Engineer: Which surface does this antibody Fv cover? Its target is the DprA winged helix domain-containing protein from Xanthomonas hortorum pv. pelargonii.

Target sequence: MTPRKTDLAVTALQSHRSPLTLLQRRALILADGQRDLATLAQLLGGDAATLVQTLCAMGYLQLGEAGAGAGGIVDSPQFNASQN

Starting Fv: VH: EVQLQQSGAEIVRSGASVKLSCAASGFTITDFYIHWVKQRPEQGLEWIGWIVPDDGFTAYAPKFQGKATMTADTSSNTAYLQLSRLTSEDTAVYFCNGSPTEPGSPLEEYWGQGTTLTVSS VL: DVLMTQTPLSLPVSLGDQASISCRSSQSLLNPYGDNALEWYLQKPGQSPKLLIYKASTRVSGVPDRFSGSGSGTDFTLKISRVEAEDLGVYYCFQPRQLPETFGGGTKLEIK

The two are predicted to dock like this:
């Protein structure tokens, strides 16, 4: 089970007027469909299960298997995410 | 006292680079989006981009990609704008702005006083 | 890119007049949260810009109630019910709805 951010989440990350908290931003940035809940919890420094459930309920995350079937991975829009 | 204090006026030769600073006091930049805005003499405002110091994410307007580099130093509570390969088109006042990341109302933004950059030939 | 078109470019007024400034965007500014992501800034001469209104109609704390914003989608208006000397300067609309974030061209509010 590897949470993946939705198009709604990608749009929210690109807006400085979105309703995301800093913790929610961190979770969505890490949720690329390649990290399971245990990995997310480790990187976020705590319990990720409630955070992921909340973000799923808000429409920001979806749960599923990466790369399964035809085009099962939703591409994230490109925005500048690099640290300079 | 909450403020963004920007570095002083710069006169820099064409072709060089410059690094402008925006130091926060009274708040922690990791709680804010830090924006940079350009204003050429007698012209309107242009959005350069924002940086989120907490996670290092940046967004740039396309015309400033390759021209501008935004960074932040959380230990000194300071954001930076570097401009490269300067031309006369870069002569402007540059403002920084802190906009809170936490959702809520009312919205509280802070603006630096602006830094005047003059690019000489 | 979202093009932001302000009219008029210059708005001469007498003190006490009502002023009305239009901002039209090339795309809807309605965001998924039900808000119109449209902001109004005032830049007084020699000063930094200052946020007056966000979400099209919400005044920032401390902004006088003679300032009102309205509109939705692509058409927005800033009204000043009774212009005072401290209101003079250049007004910008701004959209943080999508990247790149963009300003309108500005409207200079000045004395006739």
């Amino acid at each position: 089970m590897t949470p993946r951010k939705t198009d709604l989440a990608v749009t929210a990350l690109q807006s400085h007027r979105s309703p995301l908290t800093l913790l929610q931003r961190r979770a969505l940035i890490l949720a690329d469909g390649q990290r399971d809940l245990a990995t997310l919890a480790q990187l976020l420094g705590g319990d990720a299960a409630t955070l992921v459930q909340t973000l799923c309920a808000m429409g920001y995350l979806q749960l599923g298997e990466a790369g399964a079937g035809a085009g099962g991975i939703v591409d994230s829009p490109q925005f500048n995410a690099s640290q300079n | 006292e909450v403020q963004l204090q920007q570095s002083g006026a710069e006169i820099v030769r064409s072709g060089a680079s410059v690094k402008l600073s925006c130091a926060a006091s009274g708040f922690t930049i990791t709680d804010f989006y830090i924006h940079w805005v350009k204003q050429r003499p007698e012209q309107g405002l242009e959005w350069i981009g924002w940086i989120v110091p907490d996670d290092g994410f940046t967004a740039y307007a396309p015309k400033f990609q390759g021209k501008a580099t935004m960074t932040a130093d959380t230990s000194s509570n300071t954001a930076y704008l570097q401009l490269s390969r300067l031309t006369s088109e870069d002569t402007a006042v540059y403002f920084c702005n802190g906009s809170p990341t936490e959702p809520g109302s009312p919205l509280e933004e802070y603006w630096g006083q602006g830094t005047t950059l003059t690019v000489s030939s | 890119d979202v093009l932001m078109t302000q009219t008029p470019l210059s708005l001469p007024v007498s003190l006490g007049d009502q002023a009305s400034i239009s901002c039209r965007s090339s795309q809807s500014l309605l965001n998924p949260y039900g808000d119109n992501a449209l902001e109004w800034y005032l830049q007084k001469p020699g000063q930094s810009p200052k946020l007056l209104i966000y979400k099209a109609s919400t005044r920032v704390s401390g902004v006088p109630d003679r300032f009102s914003g309205s509109g939705s989608g692509t058409d927005f208006t800033l009204k000043i019910s009774r212009v005072e000397a401290e209101d003079l300067g250049v007004y910008y609309c701004f959209q943080p709805r999508q990247l790149p974030e963009t300003f309108g061209g500005g409207t200079k509010l000045e004395i006739k």

Analyst: It covers short helical stretches and the loop between them, which present target His16, Arg17, Leu22, Arg25 and Arg26, plus a tail segment around target Phe79. Every structure and effect here comes from a computer prediction of the interface, with nothing measured in a lab. Numbering runs sequentially along each chain.

Engineer: The first trial changes heavy-chain Pro103 to Ile, heavy-chain Leu107 to Trp and light-chain Phe94 to Arg. What happens?

Analyst: Pro103 lies against target Pro19, Leu20 and Thr21, Leu107 against target Arg17, and Phe94 grazes target His16. The result is a large predicted loss. No reliable pose emerges to explain it, and the starting design remains the parent, meaning the best so far.

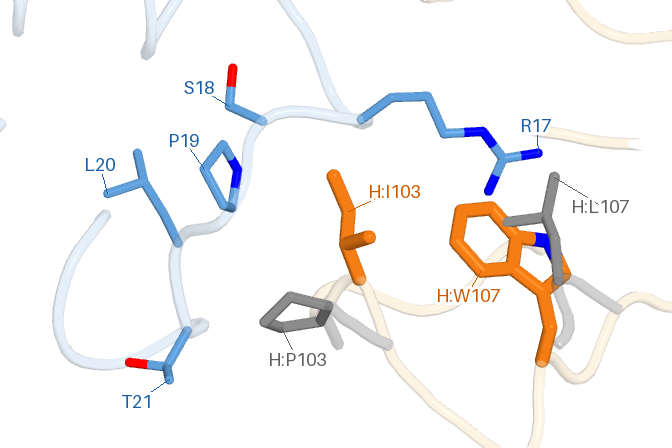
Heavy-chain Pro103 to Ile and Leu107 to Trp near target Arg17 and Pro19, with old side chains gray, new ones orange and target residues blue. In every panel, a dashed line is a polar contact in that particular model; the discussion ignores those that don't recur across predictions.

Engineer: What about heavy-chain Phe57 to Ser, in CDR-H2?

Analyst: The ring rests on target Phe79 and Ala81. Predicted binding is stronger, and this becomes the parent. Serine keeps the Phe79 contact and hydrogen-bonds to target Arg25, so a small polar group probably suits this spot beside a charge.

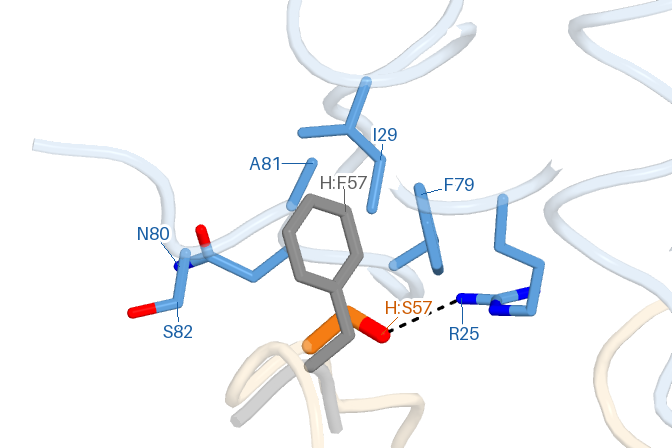
Heavy-chain Phe57 to Ser beside target Arg25, Phe79 and Ala81.

Engineer: And heavy-chain Ser57 to Asn and Ser99 to Asn, with light-chain Glu101 to Asp?

Analyst: These hydrogen-bond to target Arg25, Arg17 and His16, respectively. The variant ranks far worse. Asn99 keeps its bond, but Asn57 makes only glancing contacts and the shorter Asp101 has no steady partner. Either lost bond could contribute.

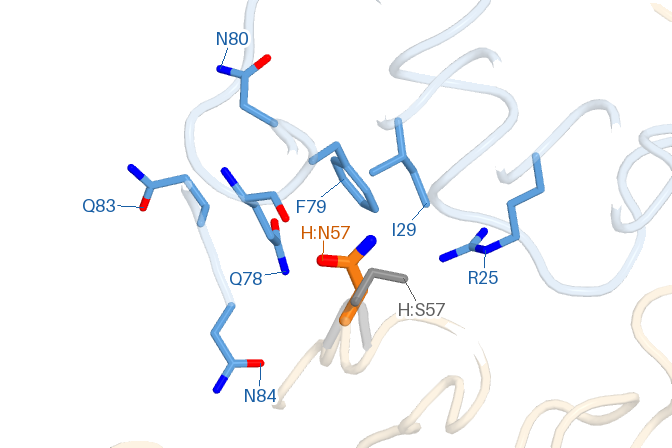
Heavy-chain Ser57 to Asn near target Arg25, Ile29 and Phe79.

Engineer: How do heavy-chain Tyr33 to Phe and Thr101 to Val fare?

Analyst: Tyr33, in CDR-H1, contacts target His16 and hydrogen-bonds to the backbone of target Ser15. Thr101, in CDR-H3, touches target Leu22. The pair brings a predicted gain and is kept. Phe33 sits against target His16 and Arg25, while Val101 stays on Leu22. Both changes remove a hydroxyl, which may make burial cheaper, though neither is tested alone.

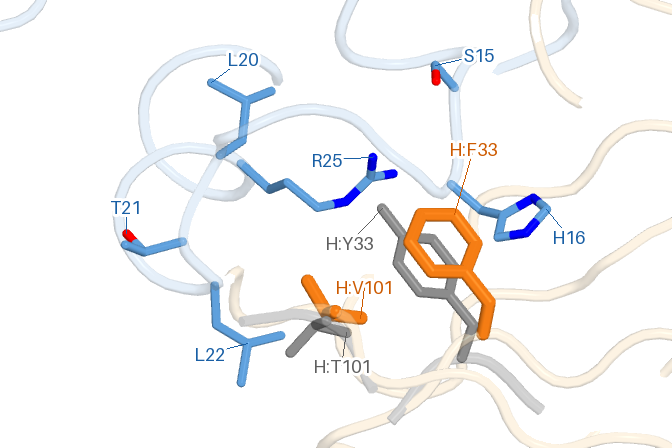
Heavy-chain Tyr33 to Phe and Thr101 to Val with target His16, Leu22 and Arg25.

Engineer: What does heavy-chain Val52 to Gly do?

Analyst: This CDR-H2 valine only brushes target Arg25. Predicted binding is much weaker. Glycine has no steady contact, the pose shifts, and heavy-chain Asp55 loses its salt bridge to that arginine. The valine probably braces the loop in a way flexible glycine cannot.

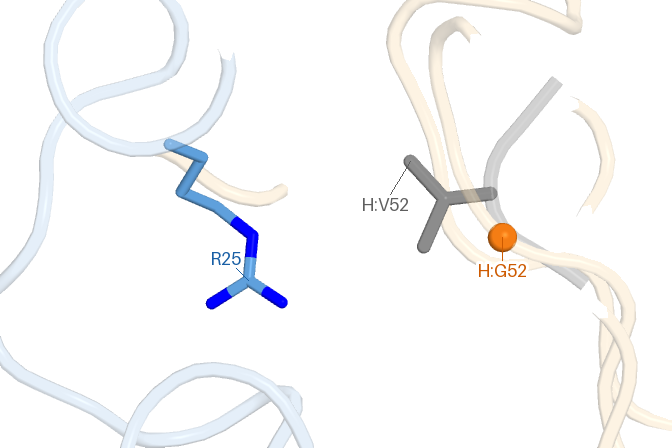
Heavy-chain Val52 to Gly beside target Arg25.

Engineer: What of heavy-chain Thr58 to Ile, Pro106 to Asp and Glu108 to Ile?

Analyst: Thr58 bonds backbone to backbone with target Phe79; the other two, in CDR-H3, have no steady target contact. This is a better predicted binder and the new parent. The backbone of Ile58 pairs with target Pro77 as well, while Asp106 and Ile108 stay unengaged. Better pairing with the tail might help, but so might a reshaped CDR-H3, which sheds some contacts.

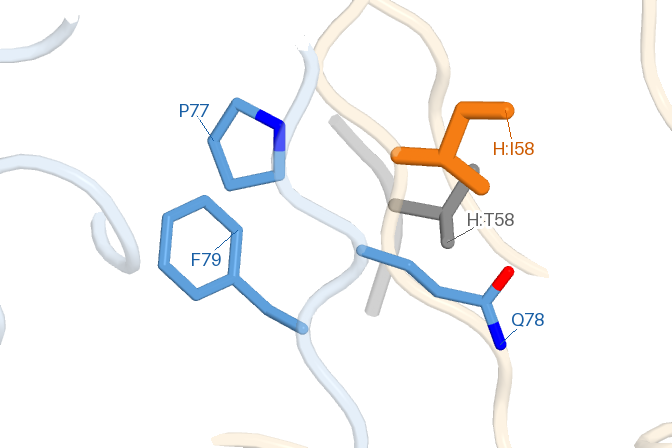
Heavy-chain Thr58 to Ile alongside target Pro77, Gln78 and Phe79.

Engineer: And heavy-chain Asp31 to Glu with light-chain Pro96 to Ala?

Analyst: Asp31 scarcely reaches target Leu22, and Pro96, in CDR-L3, rests on target His16 and Arg17. Predicted binding is essentially unchanged, so the parent stays. The longer glutamate settles against Leu22, while alanine only skims target Ser15 and His16. The effects may cancel.

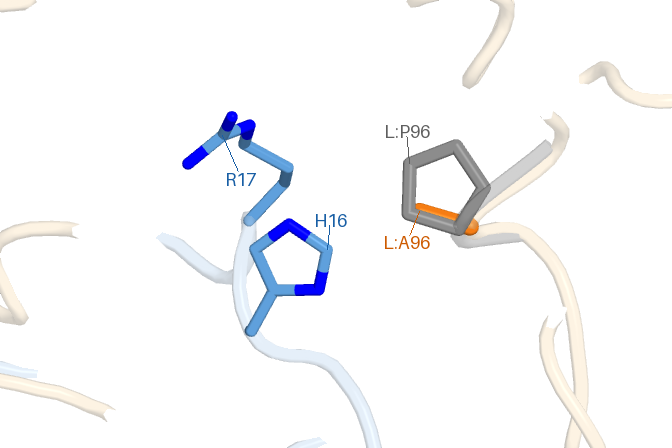
Light-chain Pro96 to Ala near target His16 and Arg17.

Engineer: What follows from heavy-chain Leu107 to Ala and light-chain Pro100 to Glu?

Analyst: Leu107 leans on target Arg17, and Pro100 on target Ala81. The design ranks worse. Neither replacement holds a contact, and heavy-chain Ser99 loses its hydrogen bond to Arg17. Leucine's bulk may help position that arginine, although the light-chain change could also matter.

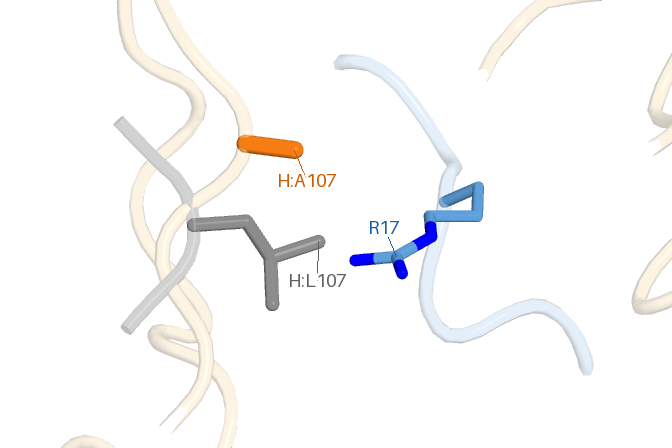
Heavy-chain Leu107 to Ala beside target Arg17.

Engineer: How about heavy-chain Asp31 to Glu, now with light-chain Tyr33 to Met and Glu101 to Asn?

Analyst: Asp31 grazes target Leu22, Tyr33 covers target Ser18 and Pro19, and Glu101 hydrogen-bonds to target His16. Predicted binding is improved, and all three carry forward. Glu31 meets Leu22 and Met33 keeps Pro19. Asn101 has no steady contact, but target His16 now bonds to heavy-chain His35 and light-chain Glu39. That exchange of partners may help, though no single change can take the credit.

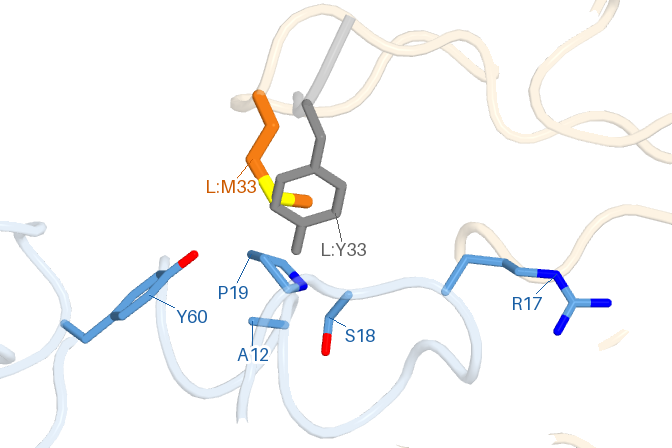
Light-chain Tyr33 to Met near target Ser18, Pro19 and Tyr60.

Engineer: What happens with heavy-chain Glu31 to Pro, Phe33 to Leu and Leu107 to Met?

Analyst: Glu31 touches target Leu22, Phe33 spans target Ser15, His16 and Arg25, and Leu107 flanks target Arg17. A large predicted loss follows, with no dependable pose. Disturbing several central contacts together may be too much.

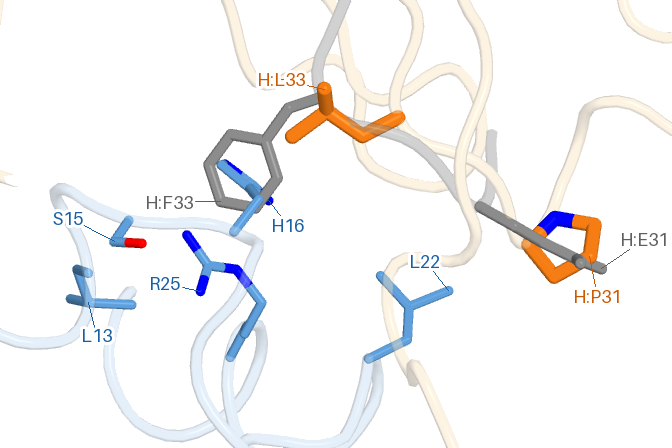
Heavy-chain Phe33 to Leu and Glu31 to Pro with target His16, Leu22 and Arg25.

Engineer: And heavy-chain Gly56 to Lys, Ser57 to Asp and Glu102 to Asp?

Analyst: Gly56 has no steady partner, and Ser57 engages target Arg25 and Phe79. Glu102 lies along target Thr21 and Leu22, bonding to the latter's backbone. Predicted binding is reduced. Lys56 finds no partner, Asp57 forms a salt bridge with Arg25 but leaves Phe79, and Asp102 retains only Thr21. The new charge pair apparently fails to repay the lost packing and backbone bond.

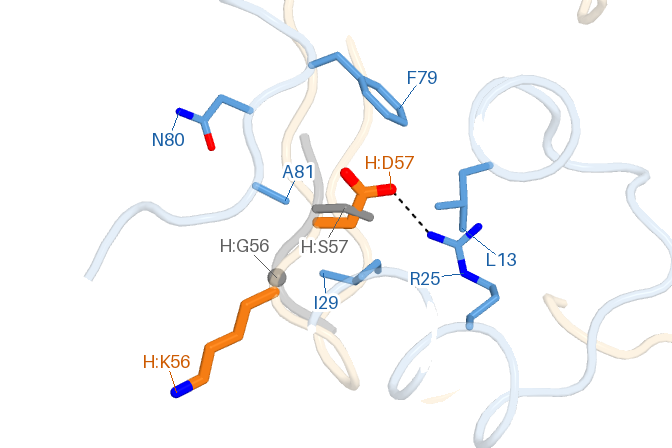
Heavy-chain Ser57 to Asp and Gly56 to Lys near target Arg25 and Phe79.

Engineer: What about heavy-chain Glu102 to Tyr, with light-chain Glu39 to Gln and Tyr54 to Trp?

Analyst: Glu102 holds target Thr21 and Leu22. Glu39 bonds to target His16 and forms a salt bridge with target Arg17, which the framework residue Tyr54 brushes. This is a far poorer predicted binder, and its pose is uncertain. Removing a countercharge for Arg17 is one plausible cause, and crowding by larger rings is another.

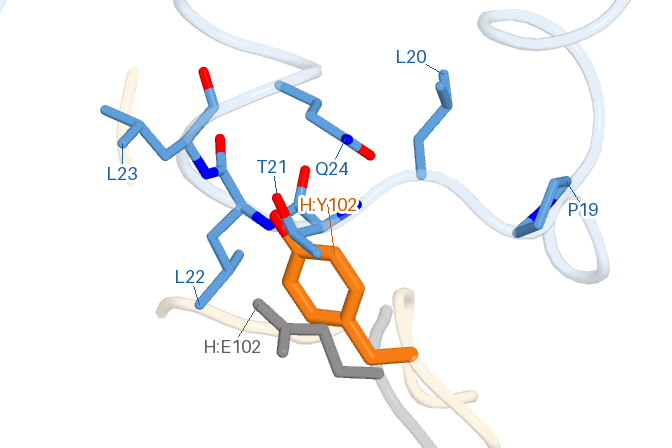
Heavy-chain Glu102 to Tyr, overlaid on the parent's pose, near target Thr21 and Leu22.

Engineer: How does heavy-chain Phe33 to Leu do with light-chain Pro96 to Ser and Arg97 to Lys?

Analyst: Phe33 covers target Ser15, His16 and Arg25, Pro96 touches target His16, and Arg97 skims target Thr11. Predicted binding is far weaker. Leu33 keeps only His16, Ser96 also touches it, and Lys97 is unengaged. Both trials containing Leu33 fare badly, suggesting that the broad aromatic face matters, though neither isolates it.

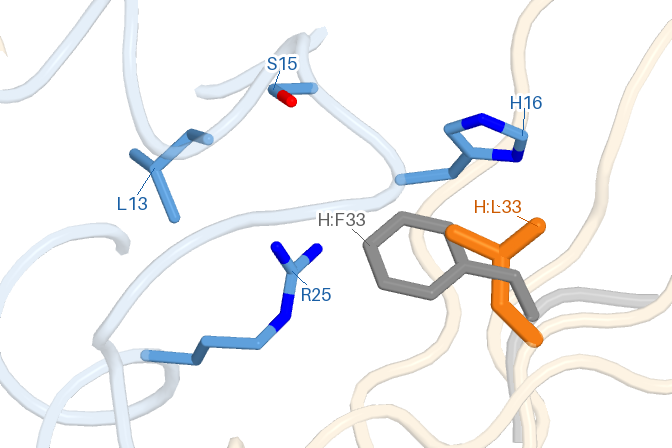
Heavy-chain Phe33 to Leu beside target Ser15, His16 and Arg25.

Engineer: And light-chain Phe94 to Ser alone?

Analyst: That CDR-L3 ring makes only faint contact with target His16. The variant ranks about the same and is not kept. Serine has no steady contact, so the ring probably adds little to the interface.

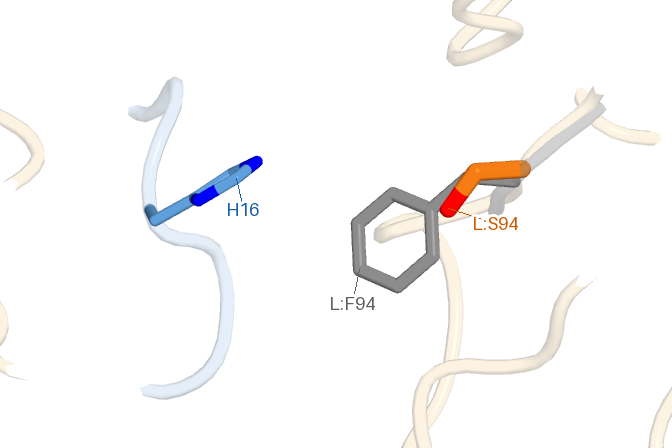
Light-chain Phe94 to Ser near target His16.

Engineer: What comes of heavy-chain Ile58 to Thr and Val101 to Thr, plus light-chain Pro96 to Ala?

Analyst: In this parent, Ile58 grazes target Phe79 and Asn80, Val101 contacts target Leu22 and Arg25, and Pro96 meets target His16. The outcome is a predicted loss. Thr58 makes backbone bonds to the tail, but Thr101 keeps only Leu22 and Ala96 hardly reaches the target. Thinner nonpolar packing may be responsible, and backbone pairing evidently does not require isoleucine.

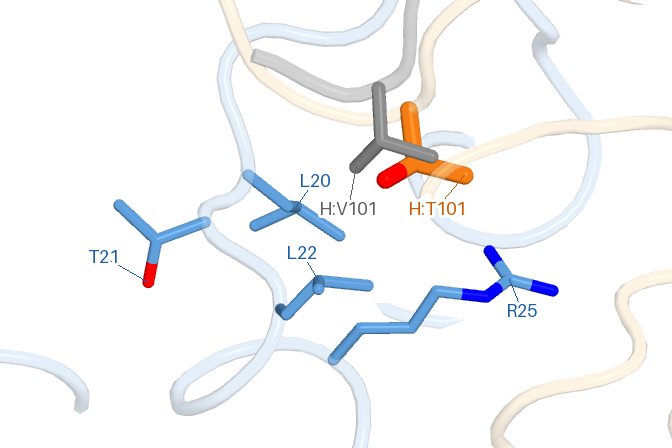
Heavy-chain Val101 to Thr beside target Leu22 and Arg25.

Engineer: What about heavy-chain Ser99 to Gln and Glu102 to Lys, with light-chain Leu99 to Tyr?

Analyst: The serine bonds to target Arg17, the glutamate holds target Thr21 and Leu22, and the leucine rests on target Gln14. The design ranks far worse, without a trustworthy pose. Added bulk, or a positive charge near this arginine-rich surface, could be the cause.

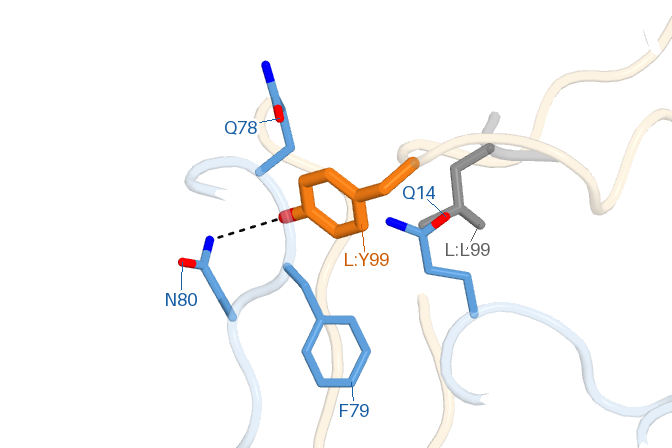
Light-chain Leu99 to Tyr near target Gln14 and Phe79.

Engineer: And heavy-chain Ser57 to Phe with light-chain Leu99 to Ala?

Analyst: Ser57 bonds to target Arg25 and touches target Phe79, while Leu99 meets target Gln14. Predicted binding is sharply reduced. Alanine still reaches Gln14, but Phe57 lies on target Leu13 and Ile29 with no bond to Arg25. That agrees with the earlier preference for serine, though alanine may contribute.

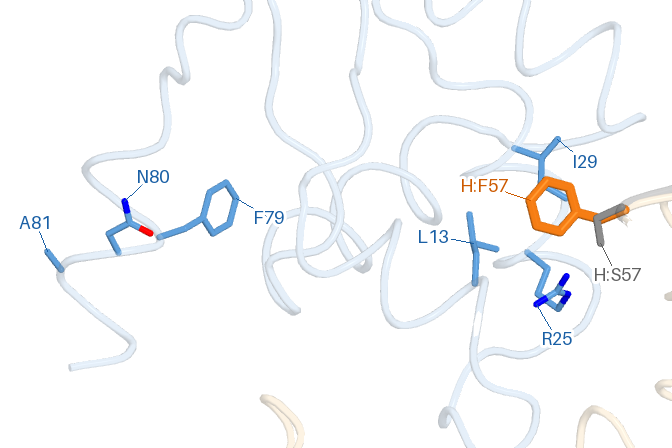
Heavy-chain Ser57 to Phe among target Leu13, Arg25 and Ile29.

Engineer: Which design comes out best overall?

Analyst: The parent from the ninth trial, which ranks far better than the start and has a confidently predicted interface. It carries heavy-chain Asp31 to Glu, Tyr33 to Phe, Phe57 to Ser, Thr58 to Ile, Thr101 to Val, Pro106 to Asp and Glu108 to Ile, plus light-chain Tyr33 to Met and Glu101 to Asn.

Its sequence: VH: EVQLQQSGAEIVRSGASVKLSCAASGFTITEFFIHWVKQRPEQGLEWIGWIVPDDGSIAYAPKFQGKATMTADTSSNTAYLQLSRLTSEDTAVYFCNGSPVEPGSDLIEYWGQGTTLTVSS VL: DVLMTQTPLSLPVSLGDQASISCRSSQSLLNPMGDNALEWYLQKPGQSPKLLIYKASTRVSGVPDRFSGSGSGTDFTLKISRVEAEDLGVYYCFQPRQLPNTFGGGTKLEIK

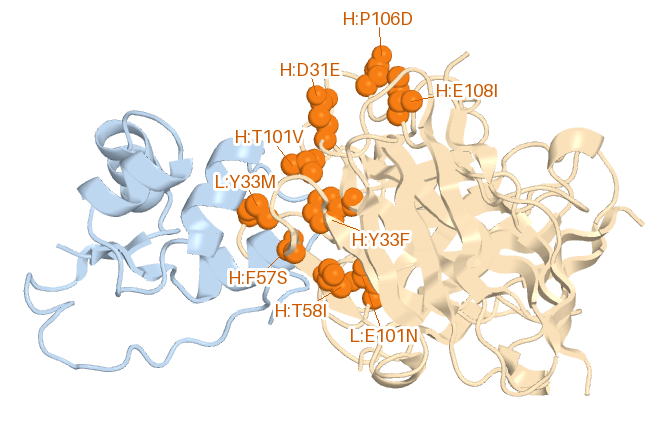
The whole final complex, with the target pale blue, the binder pale orange and side chains that differ from the start as orange spheres.

Engineer: So what does this target want from a binder?

Analyst: The predictions favor acidic partners for its arginines, supported by close packing. Target Arg17 pairs with light-chain Glu39 and heavy-chain Glu109, with heavy-chain Ser99 and Leu107 alongside. Target Arg25 and Arg26 pair with heavy-chain Asp55 and Asp54, respectively.

Around target His16, they favor an aromatic ring at heavy-chain 33 and hydrogen bonds from heavy-chain His35 and light-chain Glu39. Around target Leu22, they favor nonpolar heavy-chain Val101 and the reach of heavy-chain Glu102. These preferences rest on contacts and grouped changes. The cleanest evidence supports a small hydroxyl side chain at heavy-chain 57 and valine over glycine at heavy-chain 52.

The predictions argue against loosening CDR-H2, placing bulk at heavy-chain 57, trimming the side chains around target Arg17, or giving up packing just to add a salt bridge.